Designing a minibinder for an asparagus Myb-like protein

A tryptophan, with its broad indole ring, sits on a helix at the target site, among other nonpolar side chains and several charged ones. The target is a Myb-like domain-containing protein from Asparagus officinalis, possibly just one domain of it, and the binder is a 90-residue minibinder with three helices.

Target sequence: MVGSENRKRSSNQCKKRWESLLSDYKKITIWEASNSASAYGPYSSLKPGRRRKLHLPYSFDQQVFCSLDVVIKAQEARIASSATDID

Starting binder sequence: SPQTPEEIFRDLTEIFRSDPELFGSRARRRRRLFRRFFRLLDRLDALRATGSSSASVRARIASTRRQIRETLIQLSTIFSETVAEIEAAQ

A model of the two together, with the target as the first chain:
């Protein structure tokens, strides 16, 4: 029920952190697909002040983003392949 | 309709939240991997917050990033196995 200071995250804390992490990931991917990214460059090249003005996450670790992106895109591809079998 | 990435990772989170200790080994493994993933993120945040560029800190950061990647791959594998089992049962 209760986590300690050193702590094991509760399932609710993990859920909230996961939702926040995924929300930040989505903001970055949507922005990088936009016409604005072609003008300003990728998220990783933006300074934090610019990120704030563009309503992007302040500091998303680039290597964590890349790792998450690989996993999410692999799952999207698997789902798309399964959906093709519906016909 | 196909599941979005959000729906996939929400399903993984719900399995973590709703899976008491009495249920299958796959569900327990998913829970442990999610907890490990967030502990590693906390460790990475703390290492980066030191502001140190020493070789020791850089090595710990690199190691933590590798462990995060490995943990995410393991979570993705468990999810893919679950989907395949559901599809096979159809």
């Amino acid at each position: 029920m209760v986590g300690s200071e050193n702590r094991k995250r509760s399932s609710n804390q993990c859920k909230k952190r996961w939702e926040s992490l995924l929300s930040d990931y989505k903001k970055i991917t949507i922005w990088e697909a936009s016409n604005s990214a072609s003008a300003y460059g990728p998220y990783s090249s933006l300074k934090p002040g610019r990120r704030r003005k563009l309503h992007l996450p302040y500091s998303f670790d680039q290597q964590v983003f890349c790792s998450l992106d690989v996993v999410i895109k692999a799952q999207e591809a698997r789902i798309a392949s399964s959906a093709t079998d519906i016909d | 309709s196909p599941q979005t990435p959000e729906e996939i990772f929400r399903d993984l989170t719900e399995i973590f939240r709703s899976d008491p200790e009495l249920f299958g080994s796959r569900a327990r493994r998913r829970r442990r991997l999610f907890r490990r993933f967030f502990r590693l993120l906390d460790r990475l945040d703390a290492l980066r917050a030191t502001g140190s560029s020493s070789a020791s800190v850089r090595a710990r950061i690199a190691s933590t990033r590798r462990q995060i990647r490995e943990t995410l791959i393991q979570l993705s594998t468990i999810f893919s196995e679950t989907v395949a089992e559901i599809e096979a049962a159809q």

All structures and binding effects described here are inferred by computation, and none has been observed. Each trial makes one swap in the working design, the best binder so far, and is judged against it.

What happens with F37K, when the binder's F37, on its second helix, rests against the target's W18 and L21? The modelled interface deteriorates sharply, and no reliable binding position is found. Lysine probably puts a charge where a nonpolar contact shuts out water.

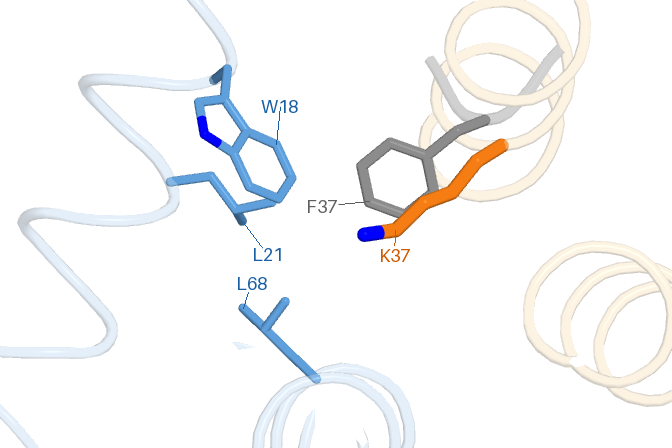
F37K laid onto the earlier design's pose near target W18, L21 and L68, with the old side chain gray, the new one orange and target residues blue. Each close-up shows one of several predicted models, with close polar atoms joined by dashes; only those that persist from model to model count as bonds in the text.

How does F9Y fare on the first helix, where F9 contacts target W18 and I72 and forms a backbone hydrogen bond with W18? The modelled interface holds about level. The binder shifts, leaving the tyrosine grazing target L22 and K26. New contacts elsewhere, including a salt bridge from binder R17 to target E19, may offset those lost.

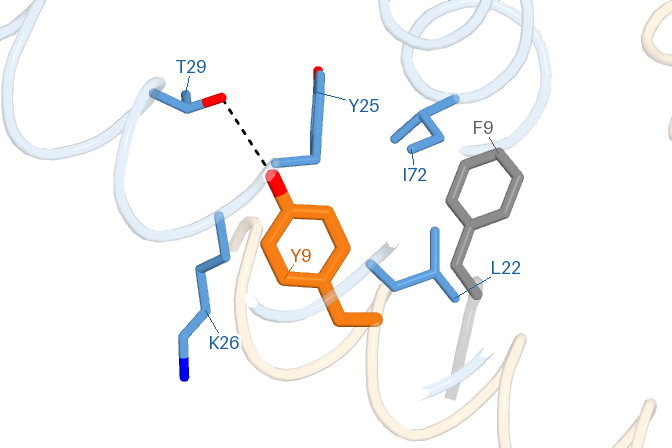
F9Y near target L22, Y25, K26, T29 and I72, with the old binder laid onto the new pose.

On the second helix, R48 lies against target D61 and forms a salt bridge with it, so what does R48K do? It improves the modelled interface and joins the working design. Lysine keeps the bridge with a smaller charged tip, while binder R17 gains contact with target K15 and binder R35 loses a hydrogen bond to the backbone of target R9. These mixed changes do not clearly explain the gain.

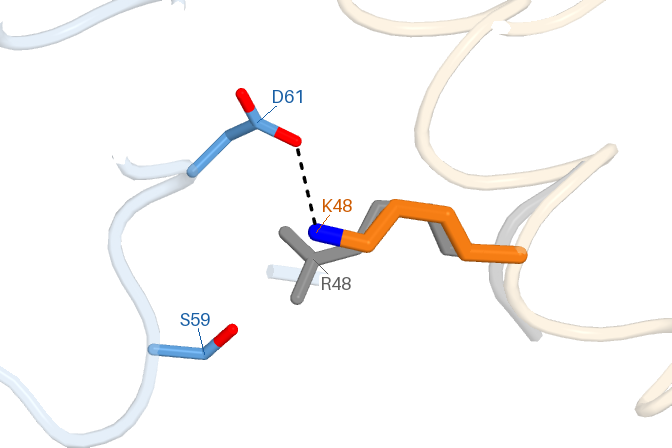
R48K beside target S59 and D61.

One turn away, L44 also touches target D61, so what follows from L44Y? A steep deterioration leaves the modelled interface without a dependable arrangement. Tyrosine's long, rigid ring may not fit the space that leucine occupies.

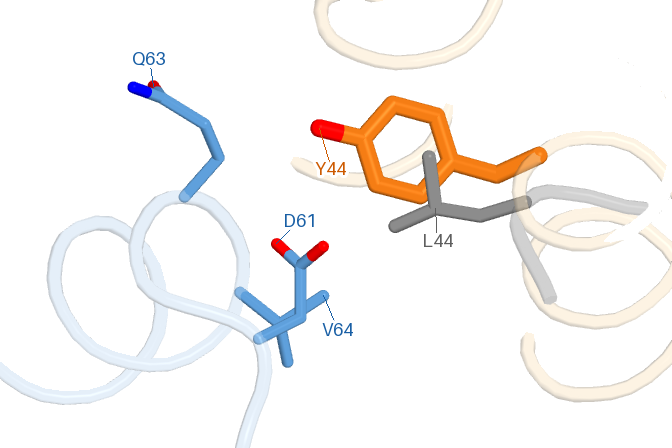
L44Y with target D61, Q63 and V64.

What is the effect of E87D near the end of the third helix, where E87 only brushes target S82? The modelled interface is essentially unchanged. Aspartate keeps both the charge and the faint contact, so there is probably little for the target to sense.

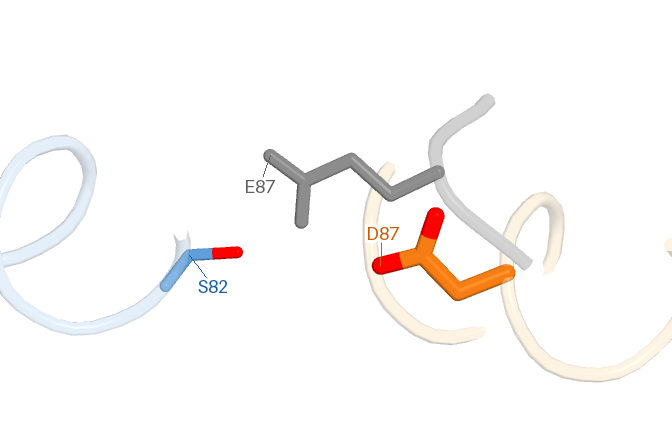
E87D next to target S82.

Where does I68D lead, given that I68, on the third helix, sits against target V64? The modelled interface deteriorates badly, with no convincing placement of the binder. Valine offers nothing to pair with a carboxylate, which is likely costly to bury.

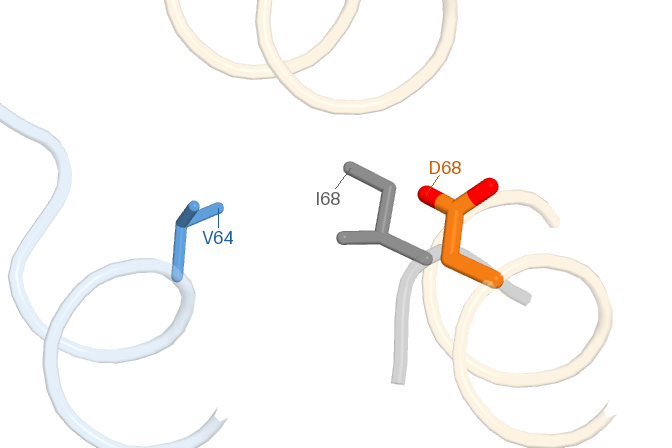
I68D laid onto the earlier design's pose near target V64.

Further along that helix, L72 meets target W18, S67 and L68, so what comes of L72Q? Here the modelled interface deteriorates greatly, and the binder's position becomes uncertain. Glutamine is near leucine in size, which suggests that its polar amide is the difficulty on this largely nonpolar patch.

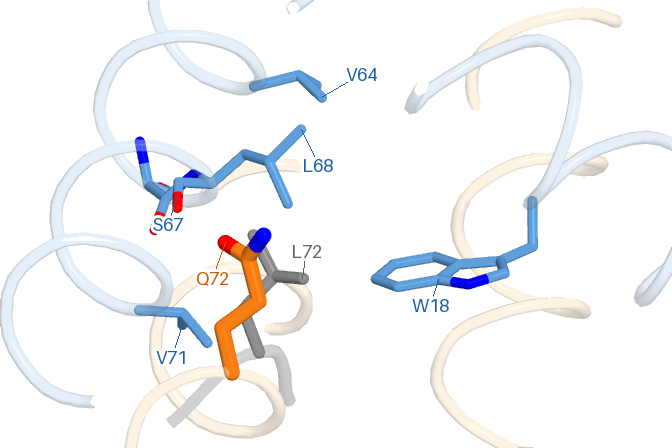
L72Q among target W18, V64, S67, L68 and V71.

What does F37Y make of the phenylalanine's contact with target W18 and L21? The result is a severe deterioration of the modelled interface, with no trustworthy complex. Tyrosine adds only a hydroxyl, so, taken with the lysine trial, this suggests a spot that excludes polar groups or has little spare room.

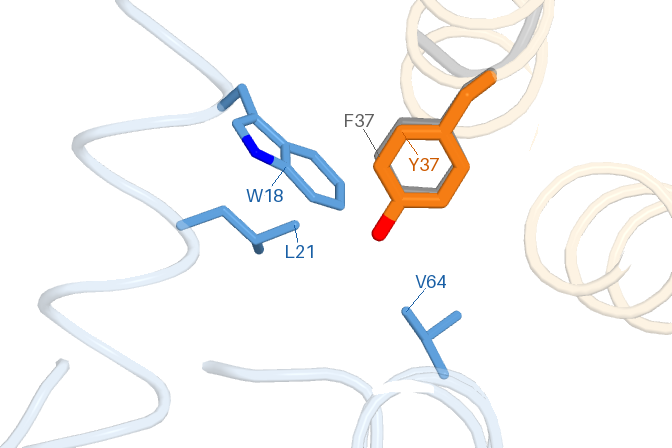
F37Y with target W18, L21 and V64.

How does L72F work out at the leucine touching target W18, S67 and L68? The modelled interface deteriorates heavily, and the binder finds no settled position. Phenylalanine is nonpolar but larger and flatter, so shape seems to matter here as well as polarity.

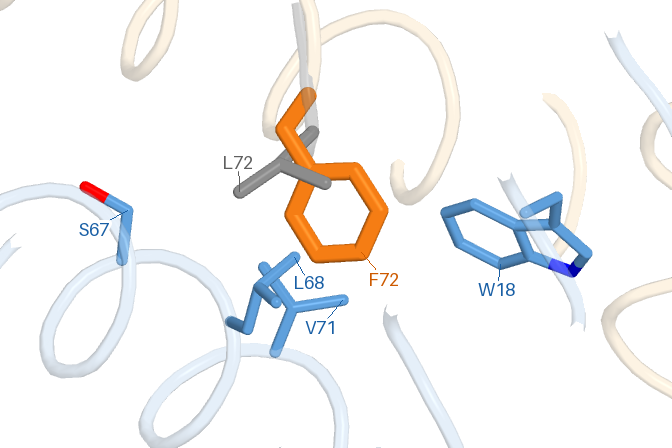
L72F with target W18, S67, L68 and V71.

In the binder's opening loop, Q3 now just skims target E76 and I79, so what does Q3H bring? The modelled interface improves, and the swap is carried forward with R48K. Histidine settles against I79, its flat ring plausibly giving the isoleucine a better surface than a flexible glutamine does.

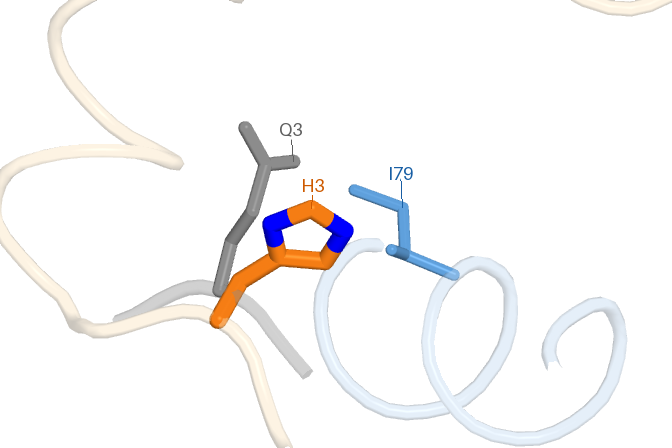
Q3H beside target I79.

What about R65K on the third helix, where R65 forms a salt bridge with target D61 and leans on Q63? The modelled interface deteriorates markedly. Yet lysine keeps both interactions, and binder D45 gains a salt bridge to target R17, so the contacts do not explain the loss. Arginine's reach and broad guanidinium group may matter beyond its charge.

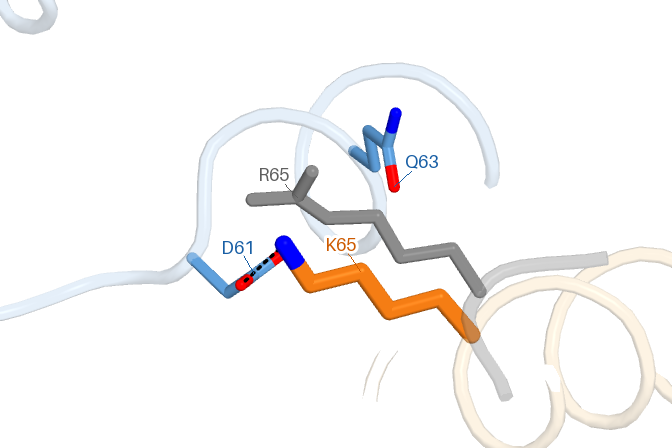
R65K with target D61 and Q63.

F34, on the second helix, rests on target W18, so what changes with F34M? Very little shifts in the modelled interface. Methionine still covers W18, suggesting that a flexible nonpolar chain can stand in for the ring.

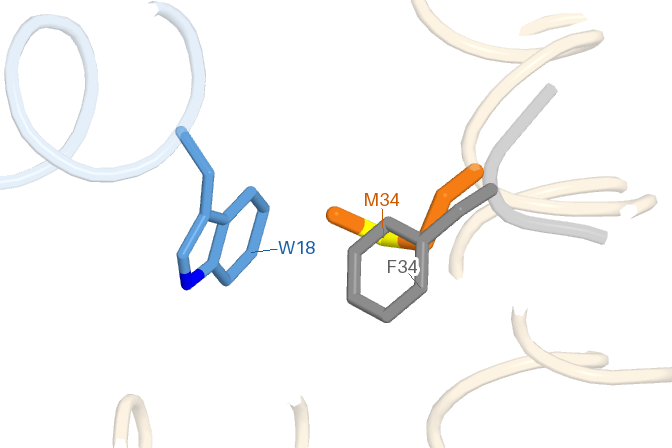
F34M against target W18.

What does R35K do next door, where R35 makes only glancing contact with target C14? The modelled interface neither improves nor deteriorates appreciably. Lysine has no lasting contact with the target, and the arginine was probably contributing little.

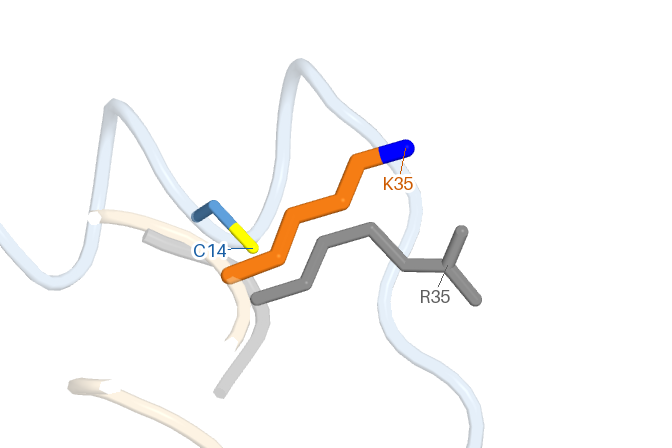
R35K near target C14.

How does R65S affect the arginine's link to target D61 and Q63? The modelled interface deteriorates drastically, and no credible bound arrangement emerges. Serine is uncharged and likely too short to replace either contact.

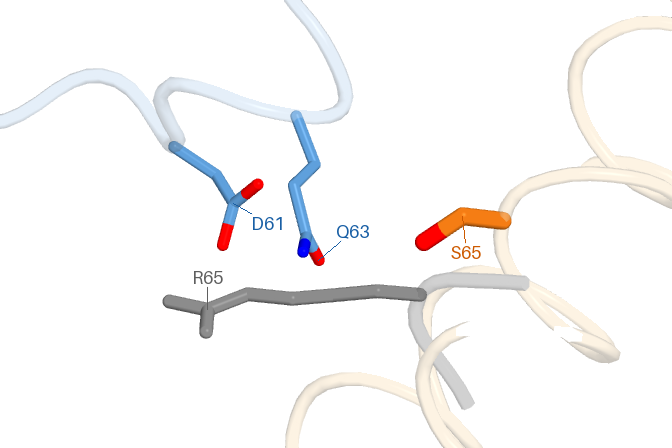
R65S with target D61 and Q63.

What results from R35Y, at the arginine that grazes target C14? The modelled interface stays much as it was. Tyrosine lies against C14 and binder D42 gains a salt bridge to target R9, while binder E6 loses some contact with target K26. The changes may cancel, and an added contact alone is evidently not enough.

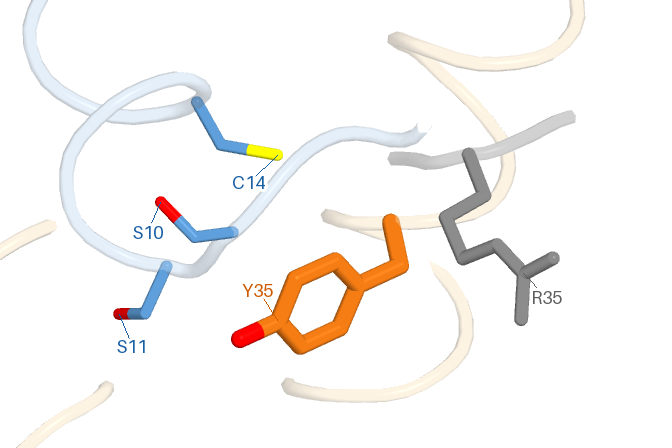
R35Y with target S10, S11 and C14.

How does the site take R65L, replacing the arginine that engages target D61 and Q63? A large deterioration of the modelled interface follows. Leucine still touches Q63 but cannot form a salt bridge with D61. Since lysine also fares poorly, the position seems to need arginine's geometry along with its charge.

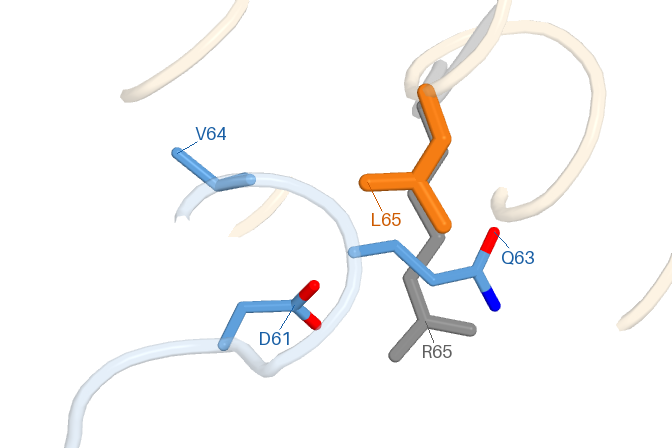
R65L with target D61, Q63 and V64.

On the second helix, R31 has no persistent contact with the target, so what happens with R31L? The modelled interface improves, and the working design takes up the swap. Leucine nestles against target S11 and C14, binder F16 gains contact with target C14 and W18, and binder F34 reaches C14. Binder R17 also leaves the like-charged target K15. Leucine probably extends the nonpolar cluster while removing a positive charge near a basic stretch of the target.

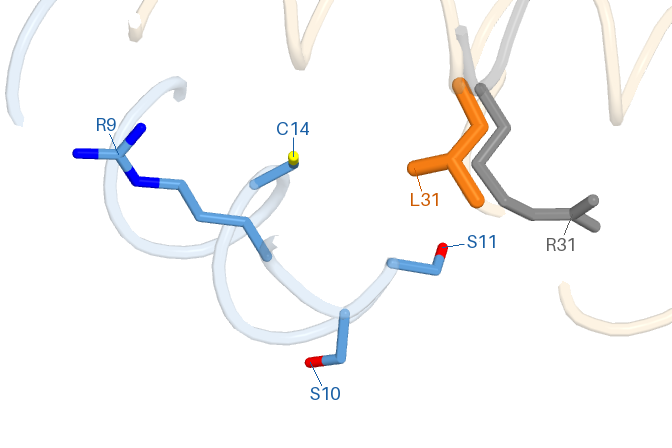
R31L with target R9, S10, S11 and C14.

What does F37L mean for the phenylalanine's hold on target W18 and L21? The modelled interface is about as good as before, and the working design keeps F37. Leucine retains W18 but loses L21, and binder F79 loses target V71. Set beside lysine and tyrosine, this suggests that being wholly nonpolar counts for more here than being aromatic.

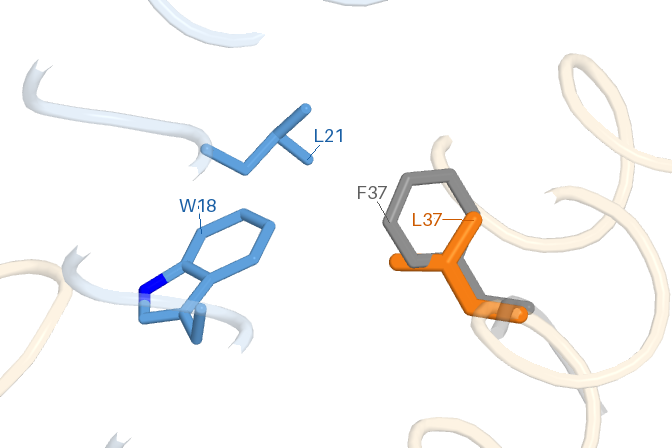
F37L with target W18 and L21.

The best design overall carries R48K+Q3H+R31L. Its modelled interface is greatly improved over the start and is predicted with confidence.

Final binder sequence: SPHTPEEIFRDLTEIFRSDPELFGSRARRRLRLFRRFFRLLDRLDALKATGSSSASVRARIASTRRQIRETLIQLSTIFSETVAEIEAAQ

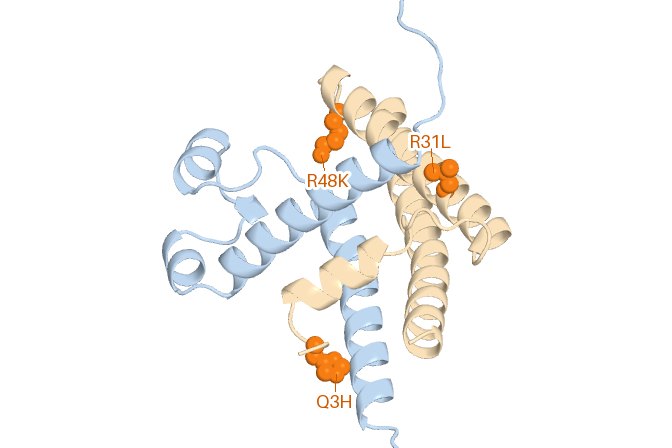
The whole final complex, with the target pale blue, the binder pale orange and the side chains that differ from the start as orange spheres.

The predictions favor a close-fitting nonpolar surface over target W18 and the nearby C14, L21, V64 and L68. On the binder, that means phenylalanine or leucine at 37, phenylalanine or methionine at 34, isoleucine at 68 and leucine at 72, with leucine at 31 extending the cover to target S11 and C14. Binder F16 and F38 also meet W18, though no trial tests them.

Around target D61, the predictions favor binder R65, K48 and L44, and at target I79 they favor histidine at binder position 3. Binder positions 9, 35 and 87 accept the swaps tried without clear benefit. The changes predicted to harm binding are polar or charged groups at 37, 68 and 72, bulky rings at 44 and 72, and every tested replacement of R65, even by lysine.